# Substitutions in a minibinder against a Paracoccaceae phosphatase-like domain

The target was the beta-lactamase hydrolase-like protein phosphatase-like domain-containing protein from Paracoccaceae.

Target sequence: MDMIQIAPNLSVGPQITEDDLSDLAQAGFTDIVCNRPDEEHPEDTPSTQMAVTAEGLGMAFHYHPITPGEPFAEEAEKLARVVARPGAKVFAYCRSGARATNAWLLTQADAGQT

Starting binder: MKKFSELTKEEIELIKFFKKILIKKNPEYKKMSLEEFFYRIQPNFDKKEDEKDIKQFFKTLKKLLKKQ

Co-folded model of the target and the binder:
């Protein structure tokens, strides 16, 4: 599975499959954050089914879609809250991982809202 | 996807900064060359689809670098 650890308890990566959720659960991940809008890939497993499968494996699933080119401060704040939960081990994804990375970096530049 | 040889001097500096951030969290990145690191963080996708996200990535890094 192609992922980058960008904080002690946060990894980011490209689109995953439903089967990948089992591997994430076995690796001890507790929370999945989806930053990819379902409308971007209508032929793939929708976030509602990904959520059912993740939750069946004991992981929380958070559908926080980020549309490329649009503001994402709210989604960055949501990601920060998931990452801040005690005991959380978080995997966040979009198409390539870049949007998830951008959301995290924005939380690190929190003073940059001005 | 942009090739490493096509990066501007500013983009190279921003990628070096990002690498420093990640080394603090994961020392395995210390062993990578800058070129290896660049390709590790850039999935092999259609450049058109990723273009907006990549521009935002550099914009956010630039903001962080200024924040010291």
């Amino acid at each position: 599975m192609d992922m980058i650890q960008i904080a002690p308890n946060l990894s980011v990566g490209p689109q995953i499959t439903e089967d990948d959720l089992s591997d994430l659960a076995q690796a001890g991940f507790t929370d999945i954050v989806c930053n990819r809008p379902d409308e971007e890939h209508p032929e793939d497993t929708p976030s509602t089914q990904m959520a059912v499968t993740a939750e069946g494996l004991g992981m929380a699933f958070h559908y926080h879609p980020i549309t490329p080119g649009e503001p994402f401060a709210e989604e960055a704040e949501k990601l920060a809250r998931v990452v801040a939960r005690p005991g959380a081990k978080v995997f966040a994804y979009c198409r390539s991982g870049a949007r998830a990375t951008n959301a995290w970096l924005l939380t690190q530049a929190d003073a940059g809202q001005t | 996807m942009k090739k490493f040889s096509e990066l501007t001097k500013e983009e190279i500096e921003l990628i070096k900064f990002f690498k420093k951030i990640l080394i603090k969290k994961n020392p395995e990145y210390k062993k990578m060359s800058l070129e290896e690191f660049f390709y590790r963080i850039q999935p092999n996708f259609d450049k058109k689809e990723d273009e907006k996200d990549i521009k935002q990535f550099f914009k956010t890094l630039k903001k962080l670098l200024k924040k010291q």

All complexes described here were modelled, and the binding outcomes drawn from them are predictions rather than measurements.

## D50→P and D53→E

The first candidate combined D50→P in a binder loop with D53→E in helix 4, and was a poorer predicted binder than the start. The aspartates had formed salt bridges with target R95 and R99, respectively. The candidate could not be placed reliably on the target, and neither substitution could be blamed individually.

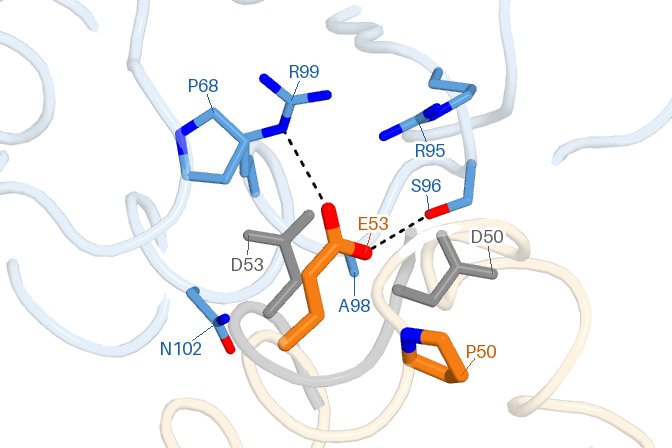
Binder D50→P and D53→E near target R95, R99 and N102, with old side chains gray, new ones orange and target residues blue. These views use one predicted model apiece and draw its polar contacts as dashes; the discussion ignores those that don't recur across predictions.

## L22→W

L22→W, in helix 1, was computed to be unfavorable. The leucine had rested against target I6, whereas tryptophan gave no trustworthy bound arrangement. Its indole may have been too bulky for that spot.

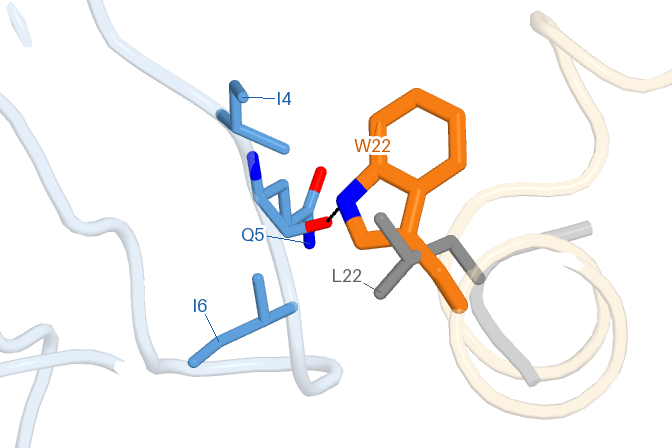
Binder L22→W beside target I4, Q5 and I6.

## K67→W

With K67→W in helix 4, predicted binding was essentially unchanged. Lysine had touched target A109, while tryptophan reached target G112 and Q113. Hydrogen bonds to target Q5 and S96 appeared elsewhere without net benefit, and the start remained the running best.

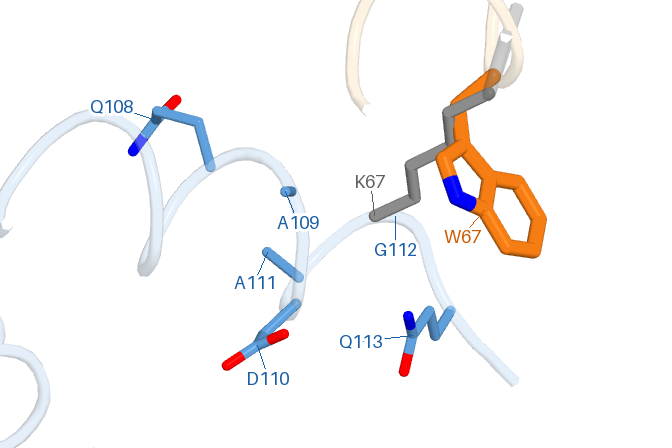
Binder K67→W near target A109, G112 and Q113.

## K25→N

K25→N, in helix 1, was predicted to boost binding greatly and became the running best. Asparagine kept the lysine's contacts with target A7 and P8 and added Q5, while binder N26 gained a hydrogen bond to the Q5 backbone. The shorter, neutral side chain may have let this segment settle against the target strand.

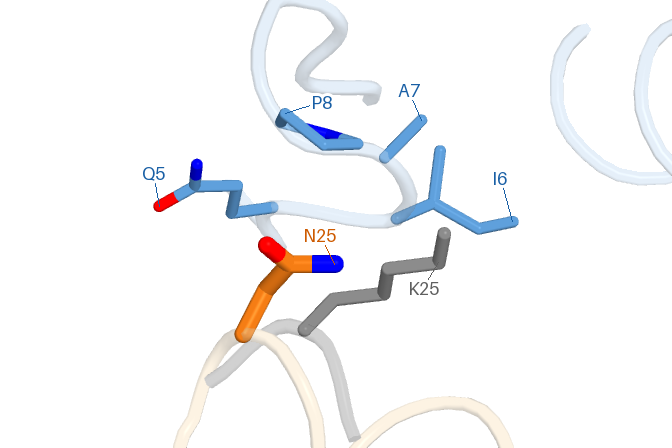
Binder K25→N alongside target Q5, I6, A7 and P8.

## I21→L

I21→L, also in helix 1, made no appreciable difference to the prediction and was not kept. Both isomers only grazed target L105, suggesting that branching mattered little here.

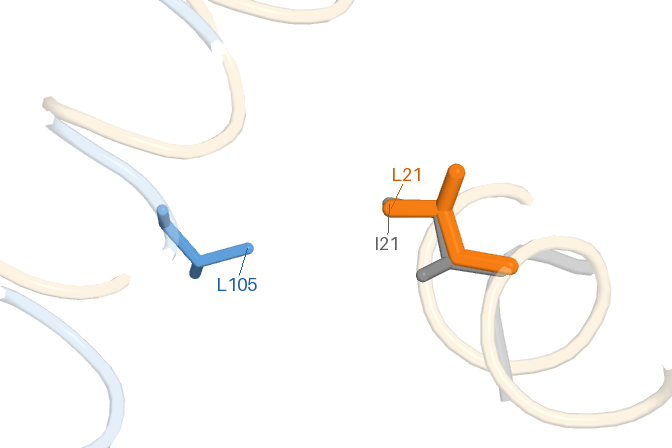
Binder I21→L near target L105.

## N26→V

The loop substitution N26→V made the modelled interface deteriorate. Valine lay against target Q5, but its side chain could not replace the asparagine's hydrogen bond to that backbone. Binder L22 also lost target I4, and binder N25 lost Q5, suggesting a looser fit along the strand.

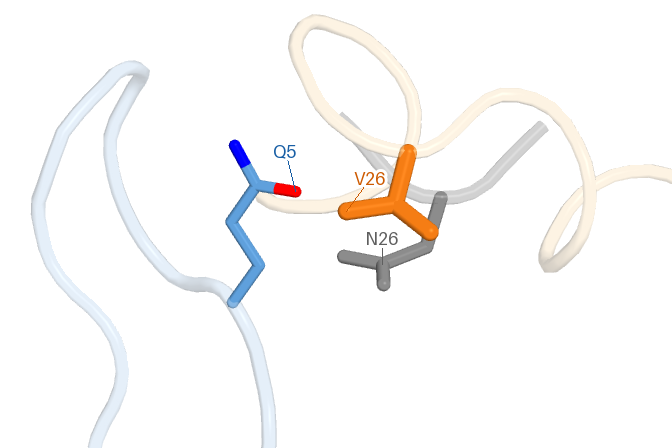
Binder N26→V beside target Q5.

## N26→Q

N26→Q was inferior to the running best by the score. Glutamine retained the hydrogen bond to the target Q5 backbone and also leaned on that residue, so the contacts did not explain the decline. Keeping the bond was evidently not enough.

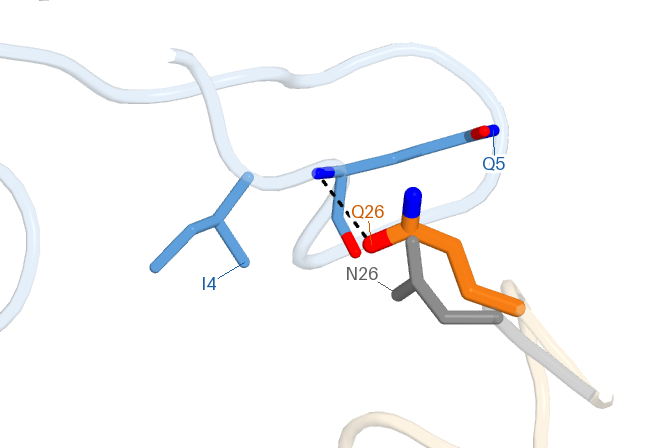
Binder N26→Q near target I4 and Q5.

## N44→H and K48→G

Together, N44→H in helix 3 and K48→G in the following loop gave a better predicted binder, and both were carried forward. Binder position 44 exchanged packing and a backbone hydrogen bond with target S96 for contact with target I4. Binder K48 had lacked a stable partner, but G48 made a backbone hydrogen bond with target R95.

Binder K47 also traded packing against R95 for a backbone hydrogen bond to it, and gained contacts with target P14 and S96. Glycine's flexibility might have helped the loop rearrange, although neither substitution was tested alone.

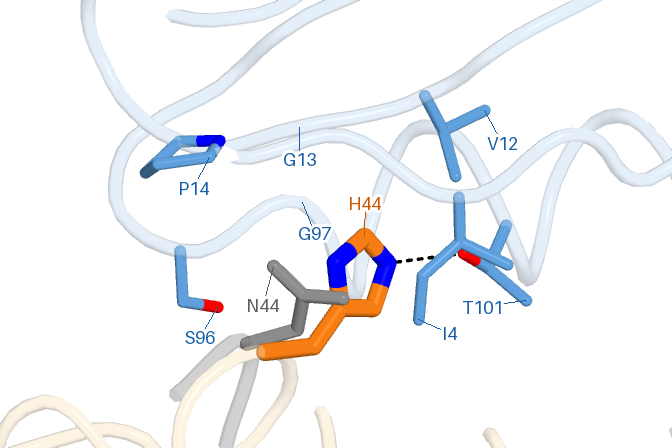
Binder N44→H among target I4, P14, S96 and G97.

## D50→Q

D50→Q was predicted to diminish binding sharply. The loop aspartate had paired with target R95, whereas neutral glutamine found no lasting partner. Binder K47 lost target P14 and binder G48 lost its bond to R95, so the salt bridge plausibly helped hold the loop in place.

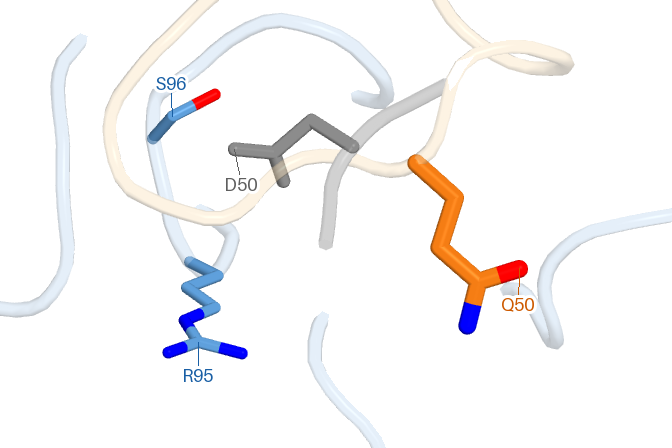
Binder D50→Q near target R95 and S96.

## Q56→K

Q56→K, in helix 4, yielded a poorer predicted binder. Glutamine had lain against target F72 and N102. Lysine kept F72 and hydrogen-bonded to the backbone of target G69 and E70, but gave up N102. The new bonds may not have repaid that loss or the cost of confining a charged side chain.

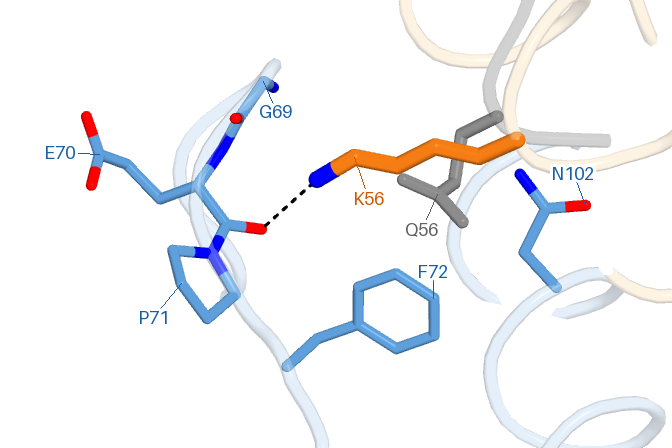
Binder Q56→K with target G69, E70, F72 and N102.

## N26→R

With N26→R, the modelled interface deteriorated markedly. Arginine touched target Q5 without the asparagine's hydrogen bond to its backbone. Farther away, binder K47 lost target P14 and binder G48 lost its bond to target R95. Alongside valine and glutamine, this suggested that the position needed both asparagine's amide and its short reach.

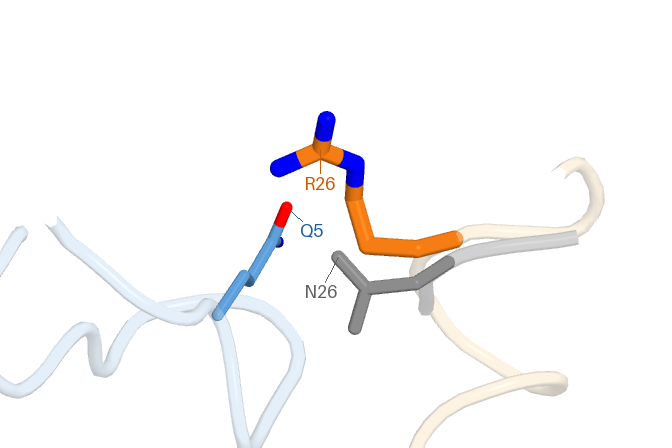
Binder N26→R beside target Q5.

## Y29→V

Y29→V, in helix 2, was computed to be strongly unfavorable. Tyrosine had only brushed target I4, and valine made no persistent contact. The links from binder K47 to target P14 and binder G48 to target R95 again disappeared. The ring may have supported the binder's own fold, since its direct contact hardly explained so large an effect.

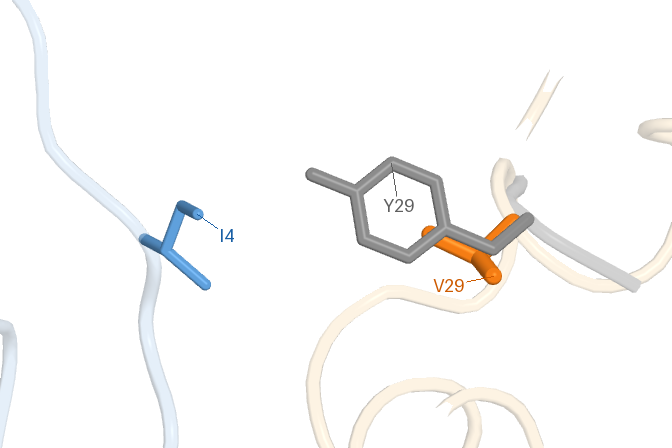
Binder Y29→V near target I4.

## N25→I and D53→M

The candidate carrying N25→I in helix 1 and D53→M in helix 4 was far inferior by the score. Isoleucine added contact with target I6, and methionine added target A98 but forfeited the salt bridge to target R99. Binder N26 lost its hydrogen bond to target Q5, while binder F18 and L22 lost target T101 and I4, respectively. The new hydrophobic contacts apparently could not compensate, though the two substitutions' effects could not be separated.

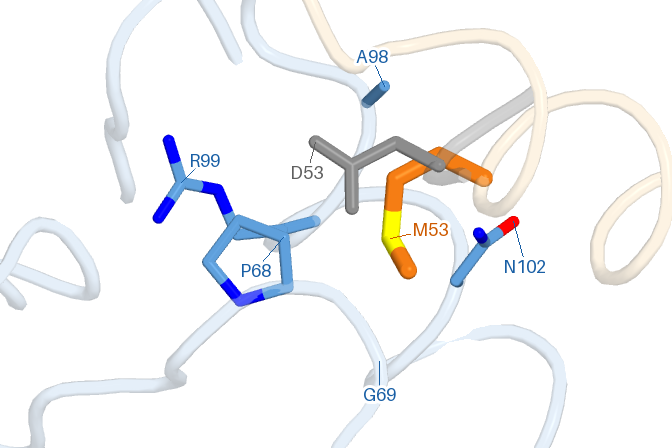
Binder D53→M near target A98, R99 and N102.

## I21→A

I21→A produced a much poorer predicted binder. Alanine gave up the marginal contact with target L105, and its helix 1 neighbors F18, L22 and N25 lost target T101, I4 and A7, respectively. Because leucine had been tolerated, hydrophobic bulk here probably helped position the helix.

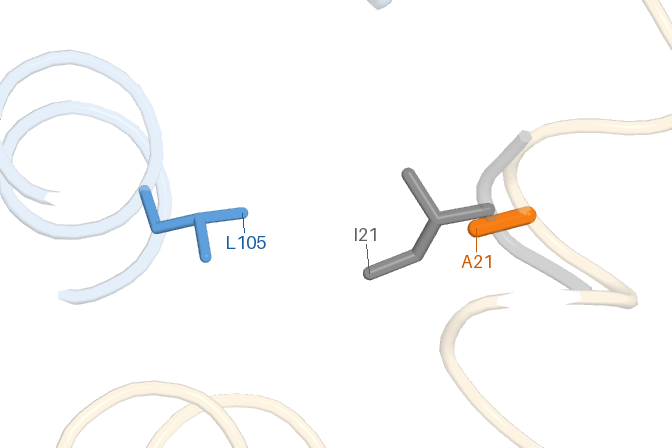
Binder I21→A near target L105.

## Q56→T

The modelled interface improved with Q56→T, which joined the running best. Threonine preserved the glutamine's contacts with target F72 and N102, the latter of which lysine had lost, and perhaps fitted more compactly. A hydrogen bond also formed between the backbones of binder H44 and target A98, but it had appeared in poorer candidates too and could not alone explain the gain.

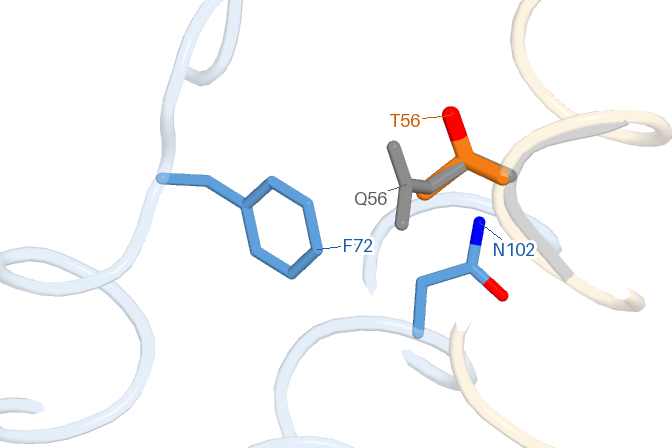
Binder Q56→T beside target F72 and N102.

## R40→F

R40→F, in helix 3, was predicted to diminish binding severely. Arginine had made no sustained target contact. Phenylalanine reached target I4, and binder N25 and H44 gained contacts as well. However, binder N26 lost its hydrogen bond to target Q5, binder K47 lost target P14, and binder D50 lost its salt bridge with target R95. Accommodating the ring may have pulled the binder away from more valuable interactions.

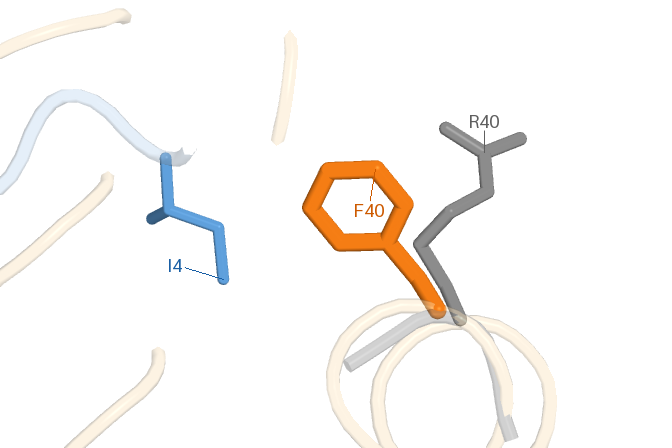
Binder R40→F near target I4.

## The final design: K25→N, N44→H, K48→G and Q56→T

The best design overall carried these four substitutions. It was a far better predicted binder than the start, and its interface was modelled with confidence.

Final binder: MKKFSELTKEEIELIKFFKKILIKNNPEYKKMSLEEFFYRIQPHFDKGEDEKDIKTFFKTLKKLLKKQ

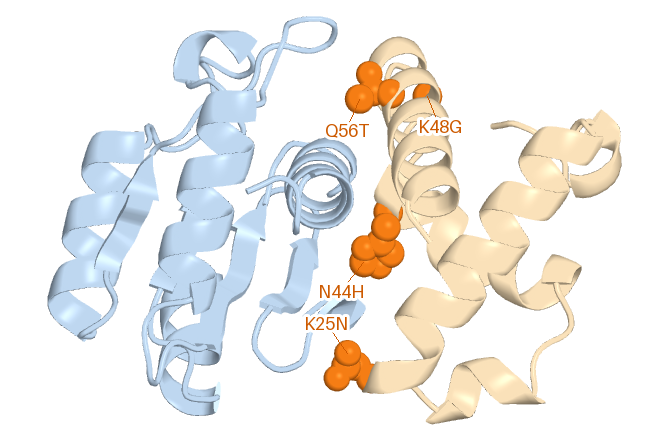
The final complex, with the target pale blue, the binder pale orange and side chains that differ from the start as orange spheres.

## What this target wants from a binder

The predictions favored hydrophobic side chains over two target patches. Binder L22 and I41 covered the strand around target I4 and I6, while binder F18, F45, F57, L61 and L64, joined by T60, lined the target helix from A98 to A109. Charges were complementary, with binder D50 and D53 meeting target R95 and R99, and binder K63 meeting target D110. Of these, only D50 was tested alone.

Short polar residues were preferred at binder positions 25 and 26 (asparagine, by target Q5) and 56 (threonine, by target F72 and N102). Binder H44 and G48 were favored as a pair, with H44 ending up against target D2, M3 and I4, and binder K47 against target P14, R95 and S96.

The predictions argued against neutralizing binder D50, replacing N26, putting lysine at 25 or 56, or introducing large aromatics at 22 or 40. They also disfavored shrinking binder I21 or Y29, even though both made little direct contact with the target.